# Mutating a minibinder against a type III secretion system chaperone

The target is a type III secretion system chaperone from Comamonadaceae.

Target sequence: MLTASHPTAGNALLASYAATALGQSGPHDGSRLNLTVDERYRLQLRSLSDGRIQVRSRLCELPEAGPARDELLRSMGALACGRIQGAGAACVVDASERAFWLSQTAAASSTQEVDELVGDFVNELAFWGQVLSRQ

Starting binder sequence: MTPLEKLASIFGITEDQLIRAIENQVEMVLLRKYDNIITEELIEKIADLVIEEIENEGVLKNVKGKTLAEVLEELIDKVLKEEGYN

In silico complex, binder last:
């Protein structure tokens, strides 16, 4: 046995997707894949132990505390609630980085399903990017 | 049908989607009001208390004319007040 000793199905899926990705991809360390889509959207894909794929991307730093941030957070909460049926991605806060991230976890069993997940995720990135740029 | 399932049904979402909405709204409210103490553990604690409030109270009578975000923020504010915040 001269290959990696026992990559999980998710690790093999990400490796296969990296070989066929339409975006720019970096080195793949088995369970993780860094990907750039449309030369601007930087995604982190990760295979999870339960067979799902997680996609994450950093949106921006938290704004300075104050009334403008409070209004933004209220607006983001309202938008997230109104979109909950159609969006599998969630805007979350990384406390240690003090930053907004977009995160989505979904089942995927083929490179086509991973590509669909990536496309859907990029659409949500574009949406939240617009929301955050309008401060 | 549980009160949580009924609330989700009123807004046309699944119970899992409602739980995600609760967790997200708790995070946004805590960031606005208690930024310096927010942790994942506090978010989970407050979200669990909001779910408990839905299950134990007649929140369903207070949803008319309100968005999901408005209903959840009111519940979160109530829970925070009961826990000694504000």
């Amino acid at each position: 046995m001269l290959t990696a000793s026992h990559p999980t199905a998710g690790n093999a899926l990400l490796a296969s997707y990296a070989a066929t990705a339409l975006g720019q991809s970096g080195p793949h360390d088995g369970s993780r894949l860094n990907l750039t889509v449309d030369e601007r959207y930087r995604l982190q894909l990760r295979s999870l132990s339960d067979g799902r794929i997680q996609v994450r991307s950093r949106l921006c730093e938290l704004p300075e505390a104050g009334p403008a941030r409070d209004e933004l957070l209220r607006s983001m909460g309202a938008l997230a609630c109104g979109r909950i049926q159609g969006a599998g991605a969630a805007c979350v806060v990384d406390a240690s980085e003090r930053a907004f991230w977009l995160s989505q976890t979904a089942a995927a069993s083929s490179t086509q399903e991973v590509d669909e997940l990536v496309g859907d995720f990029v659409n949500e990135l574009a949406f939240w990017g617009q929301v955050l740029s309008r401060q | 049908m549980t009160p949580l399932e009924k609330l989700a049904s009123i807004f046309g979402i699944t119970e899992d989607q409602l739980i995600r909405a609760i967790e997200n709204q708790v995070e946004m409210v805590l960031l606005r009001k208690y930024d310096n103490i927010i942790t994942e553990e506090l978010i989970e604690k407050i979200a669990d208390l909001v779910i408990e409030e839905i299950e134990n109270e007649g929140v369903l009578k207070n949803v008319k004319g309100k968005t999901l975000a408005e209903v959840l923020e009111e519940l979160i504010d109530k829970v925070l007040k009961e826990e000694g915040y504000n």

All structures and binding effects here are model predictions, and experiments might show something different.

## Round 1: I13L + L31V + D35K

In the starting binder, I13 touches target I84 and Q85, L31 touches target L73 and V93, and D35 forms salt bridges with target R69 and R98. The predicted binding outcome for I13L + L31V + D35K, compared with this parent sequence, is a large loss. L13 and V31 keep the same partners, but K35 finds none. A positive charge beside the target's arginines is a plausible cause, although the mutations are not separated.

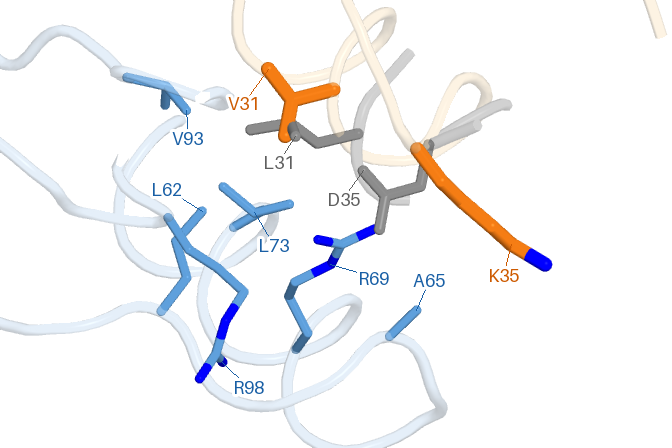
L31V and D35K near target R69, L73, V93 and R98, with old side chains gray, new ones orange and target residues blue. Only one of the repeated predictions is pictured each time, with dashes for its possible hydrogen bonds; a bond that most other predictions lack is treated as absent in the text.

## Round 2: N24L

Binder N24, in helix 2, only grazes target G77, A80 and C91. For binding to the target, N24L is predicted to be neutral, and it is not kept. Leucine meets target A80 and A90, and binder E27 reaches target V92, but binder Q25 leaves target G77 and C81. These changes may cancel.

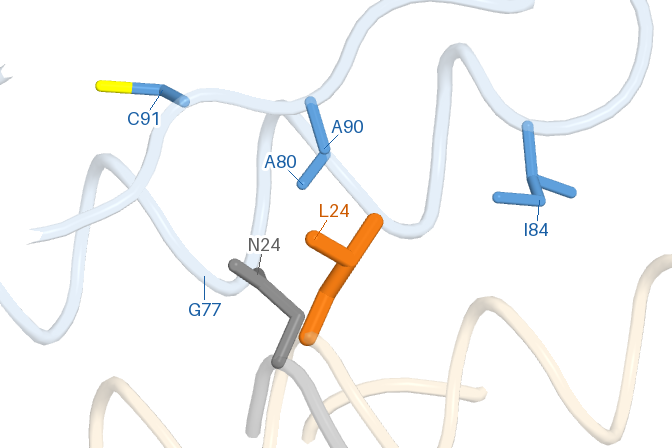
N24L beside target G77, A80, A90 and C91.

## Round 3: L31Y

L31Y replaces the helix 2 leucine that rests against target L73 and V93. The result is modelled as a far looser binder than the parent sequence. Tyrosine keeps those partners and adds target A95. Elsewhere, binder M28 gains target C91 and F100, while binder Q17 loses target I84. The contacts do not readily explain the loss, though the ring may be too bulky.

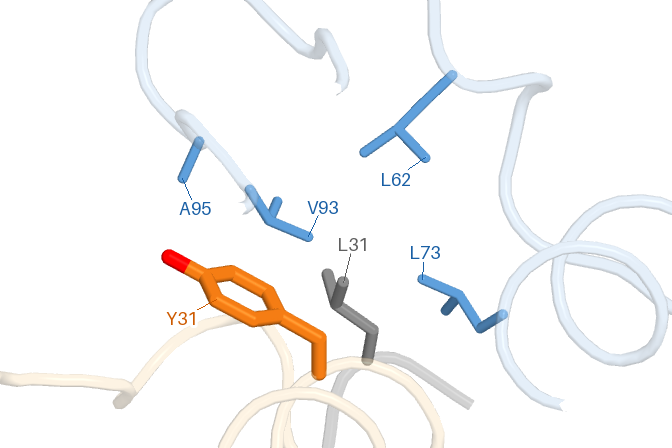
L31Y among target L62, L73, V93 and A95.

## Round 4: L68D

Binder L68, in helix 4, lies against target C81. L68D registers as a large regression from the parent sequence in predicted binding. The variant cannot be placed reliably on the target, probably because burying a carboxylate at a nonpolar contact strips it of water without compensation.

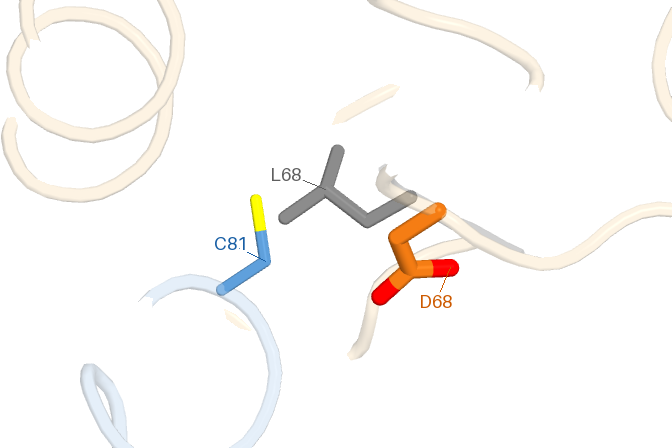
L68D opposite target C81.

## Round 5: N24F + D35Q

Binder N24 skims target G77, A80 and C91, and loop residue D35 pairs with target R69 and R98. As a variant of the parent sequence, N24F + D35Q is predicted to be a weaker binder. F24 spreads across target M76, G77, A80, A90, C91 and W128, while Q35 makes only a hydrogen bond to target R69. Crowding by the ring or the lost salt bridges could be responsible.

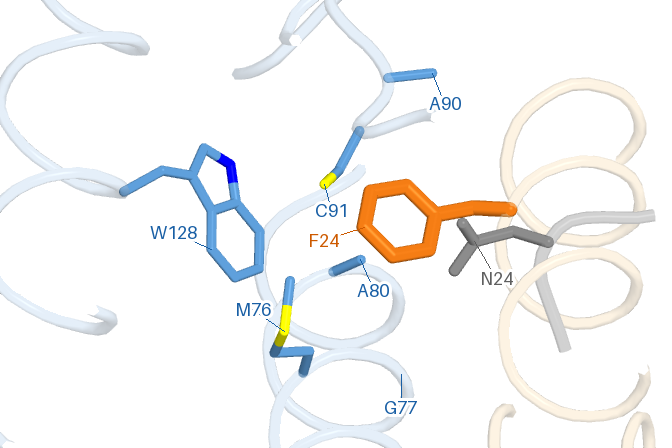
N24F with target M76, G77, A80, A90, C91 and W128.

## Round 6: Q17L + R32P

In binder helix 2, Q17 touches target I84, and R32 lies along target D70, L73 and R74. The computed outcome for Q17L + R32P, relative to the parent sequence, is a large loss. No dependable binding mode emerges. Proline lacks the amide hydrogen that helices use, making it a likely contributor, but Q17L may also matter.

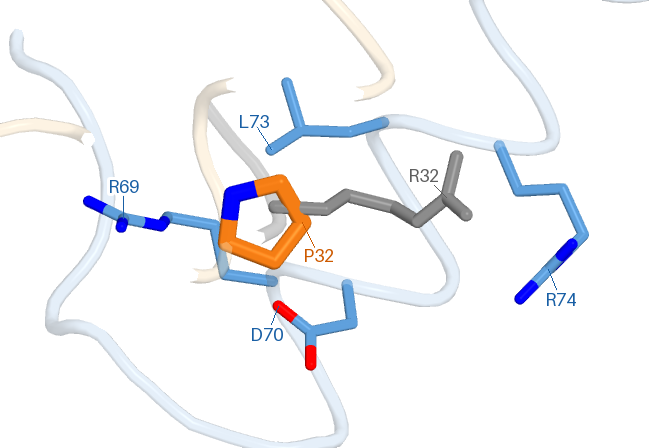
R32P near target D70, L73 and R74, with the variant laid onto the earlier design's pose.

## Round 7: D35Y

D35Y removes the binder carboxylate that pairs with target R69 and R98. For predicted binding, the mutation is neutral, and the parent sequence stays. Tyrosine leans on target L62 instead, suggesting that a nonpolar contact can offset the loss of these salt bridges.

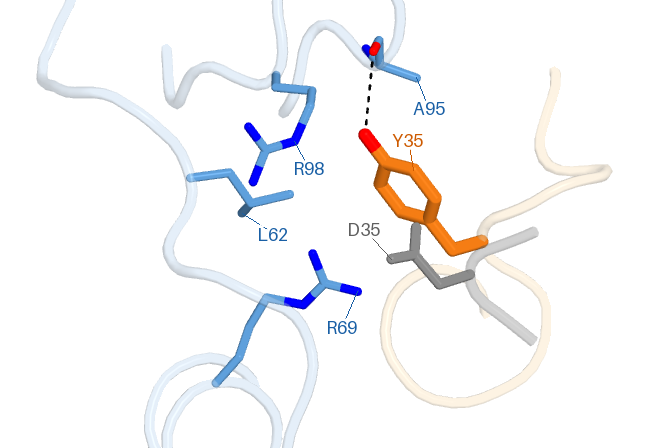
D35Y with target L62, R69, A95 and R98.

## Round 8: R20Q + R32F + E73D

Binder R20 touches target I84, R32 touches target D70, L73 and R74, and binder E73 forms a salt bridge from helix 4 to target R74. With R20Q + R32F + E73D, the binder is expected to hold far more loosely than the parent sequence. Its placement becomes uncertain, so no contacts identify which mutation is responsible.

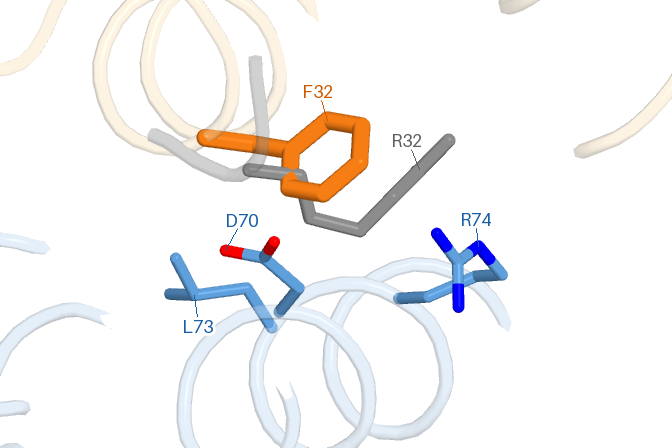
R32F beside target D70, L73 and R74.

## Round 9: I13E + A21G

Binder loop residue I13 meets target I84 and Q85, while A21 in helix 2 brushes target C81 and I84. I13E + A21G marks a large predicted regression from the parent sequence. No convincing complex results. Glutamate may be poorly suited to covering target I84, and glycine may loosen the helix.

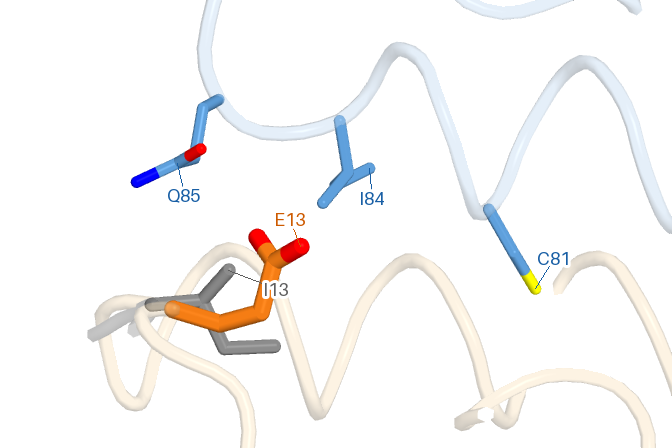
I13E near target C81, I84 and Q85, with the variant superimposed on the earlier design's pose.

## Round 10: Q17F

Binder Q17 rests on target I84. As a variant of the parent sequence, Q17F is a much weaker binder in the prediction. It has no reliable position on the target. A rigid ring may not fit where flexible glutamine does, even beside a hydrophobic partner.

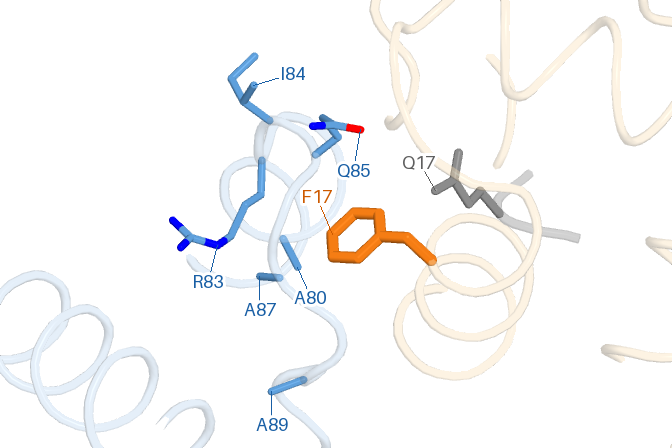
Q17F near target A80, R83, I84 and Q85.

## Round 11: N24V + M28L

In binder helix 2, N24 grazes target G77, A80 and C91, and M28 grazes target L73, M76, G77 and C91. The predicted outcome for N24V + M28L is a gain, and this variant becomes the parent sequence. L28 settles against target M76, V24 lightly meets target A80 and A90, and binder E27 adds target V92. Compact aliphatic side chains appear to suit this nonpolar patch, though neither mutation can be credited alone.

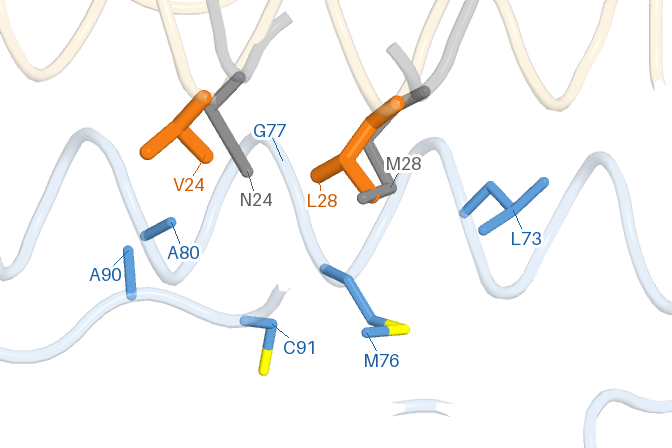
M28L and N24V facing target M76, G77, A80, A90 and C91.

## Round 12: V24L + E27I + L28K

Binder V24 sits near target A80 and A90, E27 touches target V92 and hydrogen bonds to the target V93 backbone, and L28 meets target M76. For binding, V24L + E27I + L28K is predicted to be strongly detrimental. The bound arrangement is unresolved. Leucine at 24 is tolerated in round 2, so suspicion falls on losing the hydrogen bond or bringing lysine into a nonpolar patch.

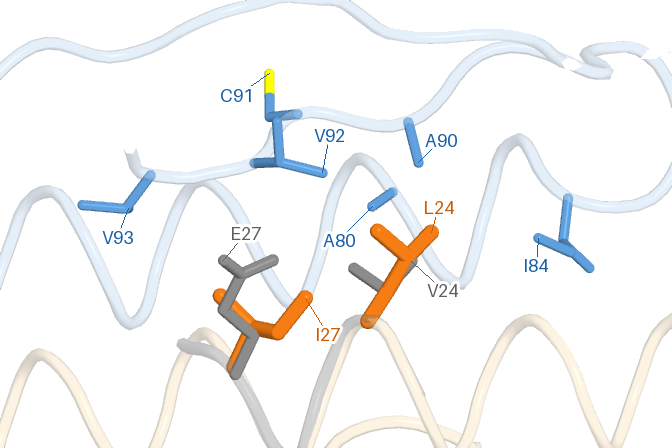
E27I and V24L near target A80, A90, V92 and V93, with the variant laid onto the earlier design's pose.

## Round 13: E27D

E27D shortens the binder acid that touches target V92 and bonds to the target V93 backbone. The resulting binder is modelled as tighter than the parent sequence and replaces it. D27 keeps the hydrogen bond and nestles against target V93, while binder L31 gains target R69. The shorter side chain may make the same bond with less flexibility to give up.

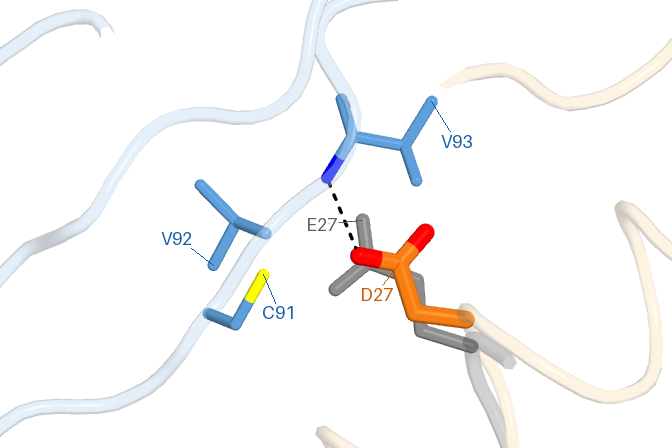
E27D beside target C91, V92 and V93.

## Round 14: R20V + L31F + E73S

Binder R20 now touches target I84 and G88 and bonds to the target A87 backbone. Binder L31 meets target L62, R69, L73 and V93, and binder E73 pairs with target R74. R20V + L31F + E73S is a large computed regression from the parent sequence. No trustworthy pose is found. Lost polar interactions may contribute, as may the ring at 31, echoing round 3.

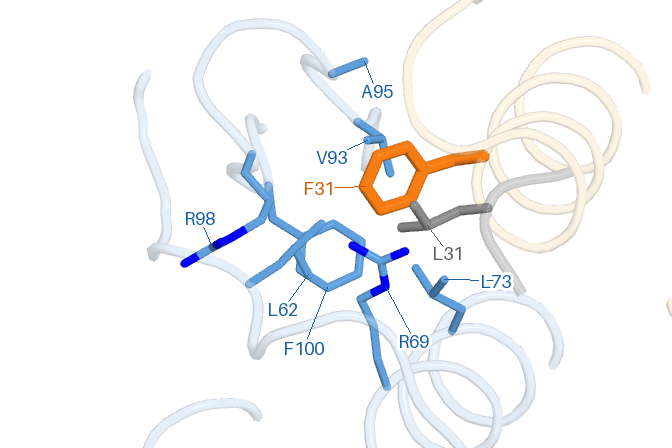
L31F among target L62, R69, L73 and V93.

## Round 15: M1P + L31V + E82K

Binder M1, at the N terminus, and E82, in helix 4, have no lasting target contact, while L31 touches target L62, R69, L73 and V93. As a variant of the parent sequence, M1P + L31V + E82K is predicted to be a stronger binder, and all three mutations are carried forward.

V31 retains target L62, L73 and V93. Binder R20 gains a hydrogen bond to the target I84 backbone, V24 reaches target V92, and binder I38 reaches target A95. The smaller valine may let the binder sit closer, though its effect is not isolated. Its presence here suggests that the loss in round 1 reflects the accompanying mutations or the different background.

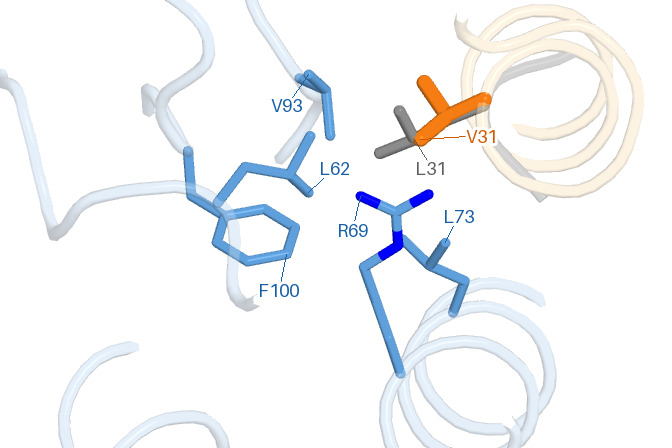
L31V with target L62, R69, L73 and V93.

## Round 16: R32E

Binder R32 touches target D70 and L73, close to the like charge of target R74. The predicted outcome for R32E, against the parent sequence, is a large loss. E32 forms a salt bridge with target R74, but sits beside the negative target D70 and leaves target L73. Binder V24 also loses target V92. The reversal seems to exchange one repulsion for another while sacrificing packing.

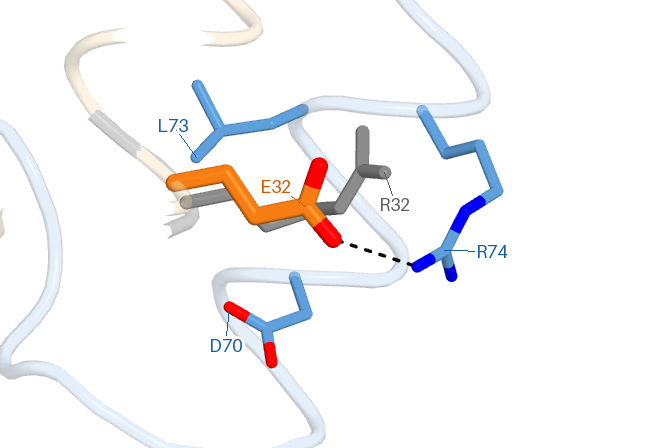
R32E beside target D70, L73 and R74.

## Round 17: Q25E + L28F + E73D

Binder Q25, in helix 2, covers target G77 and C81, L28 meets target M76, and binder E73 now only brushes target R74. For predicted binding, Q25E + L28F + E73D is detrimental. E25 keeps its partners and binder D73 has none. F28 reaches widely, including target L73, M76, V92 and F100, while binder V24 and D27 lose target V92. The ring may displace its neighbours, or the charge at 25 may be costly to bury.

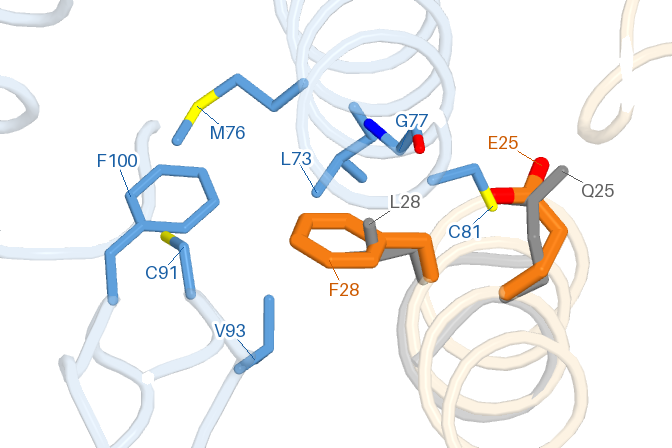
L28F and Q25E facing target M76, G77, C81, C91 and F100.

## Round 18: R32N + A69W + L72F

Binder R32 touches target D70 and L73. In binder helix 4, A69 meets target A78 and C81, and L72 skims target C81. R32N + A69W + L72F yields a far looser predicted binder than the parent sequence.

The pose shifts, placing binder W69 on target L73, G77, A80 and V93, with N32 scarcely engaged and F72 free of the target. Binder R20 loses its backbone hydrogen bonds. Tryptophan may be too large for the alanine's space, although the other mutations could contribute.

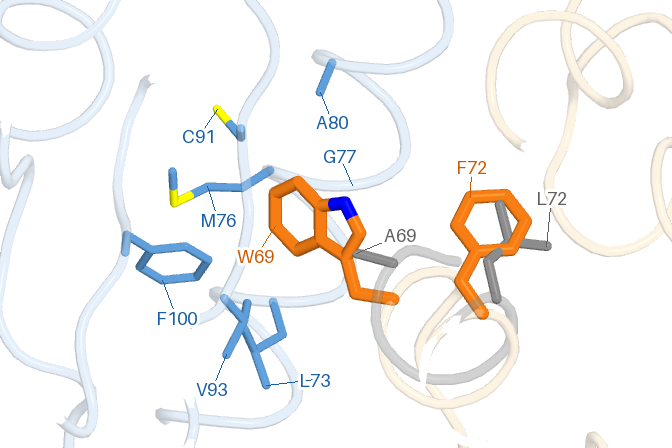
A69W and L72F near target L73, G77, A80 and V93, with the old binder laid onto the new pose.

## Round 19: Q25E + L68Y

Binder Q25 touches target G77 and C81, and binder L68 also meets C81. Q25E + L68Y is a large regression from the parent sequence in computed binding. Both positions keep their partners, and Y68 adds a hydrogen bond to the target C81 backbone, so the contacts do not explain the result. Burying charged or polar groups around this cysteine is one possible cost.

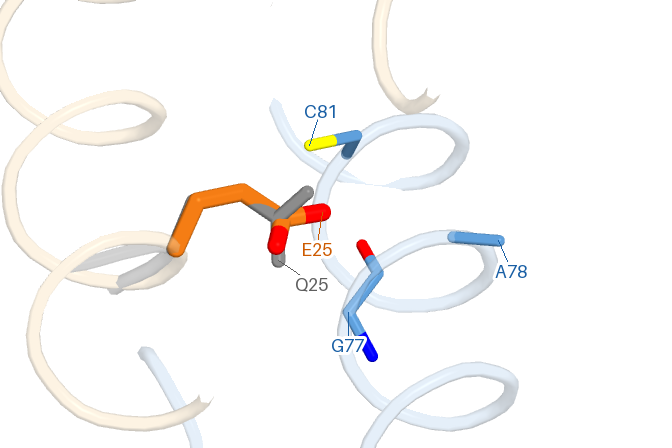
Q25E beside target G77, A78 and C81.

## The resulting design

The best design comes from round 15. It carries M1P + N24V + E27D + M28L + L31V + E82K and is predicted to bind far better than the start.

Final binder sequence: PTPLEKLASIFGITEDQLIRAIEVQVDLVLVRKYDNIITEELIEKIADLVIEEIENEGVLKNVKGKTLAEVLEELIDKVLKKEGYN

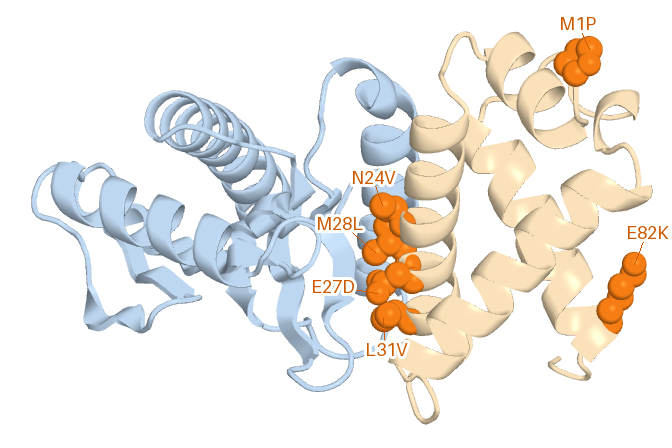
The whole final complex, with the target pale blue, the binder pale orange and side chains that differ from the start as orange spheres.

## What this target wants from a binder

The predictions favor modest aliphatic side chains along binder helix 2: V24 against target V92, L28 against target M76, and V31 against target L62, L73 and V93. Hydrogen bonds to the target backbone accompany this packing, from binder D27 to V93 and from binder R20 to I84 and A87. Of the retained mutations, only E27D shows its benefit in isolation.

Around this core, the predictions favor keeping binder I13 and Q17 at target I84, and uncharged Q25, aliphatic L68 and small A69 around target C81. Arginine is preferred to glutamate at binder position 32. Position 35 accepts either an aspartate facing the target's arginines or a tyrosine reaching target L62.

Single mutations argue against phenylalanine at binder position 17, tyrosine at 31 and aspartate at 68. Combined mutations cast less certain doubt on rings at 24, 28, 68 and 69, acids at 13 and 25, lysine at 28 and 35, and proline or glycine within helix 2. Overall, the predictions favor side chains that fit compactly over larger ones that touch more of the target.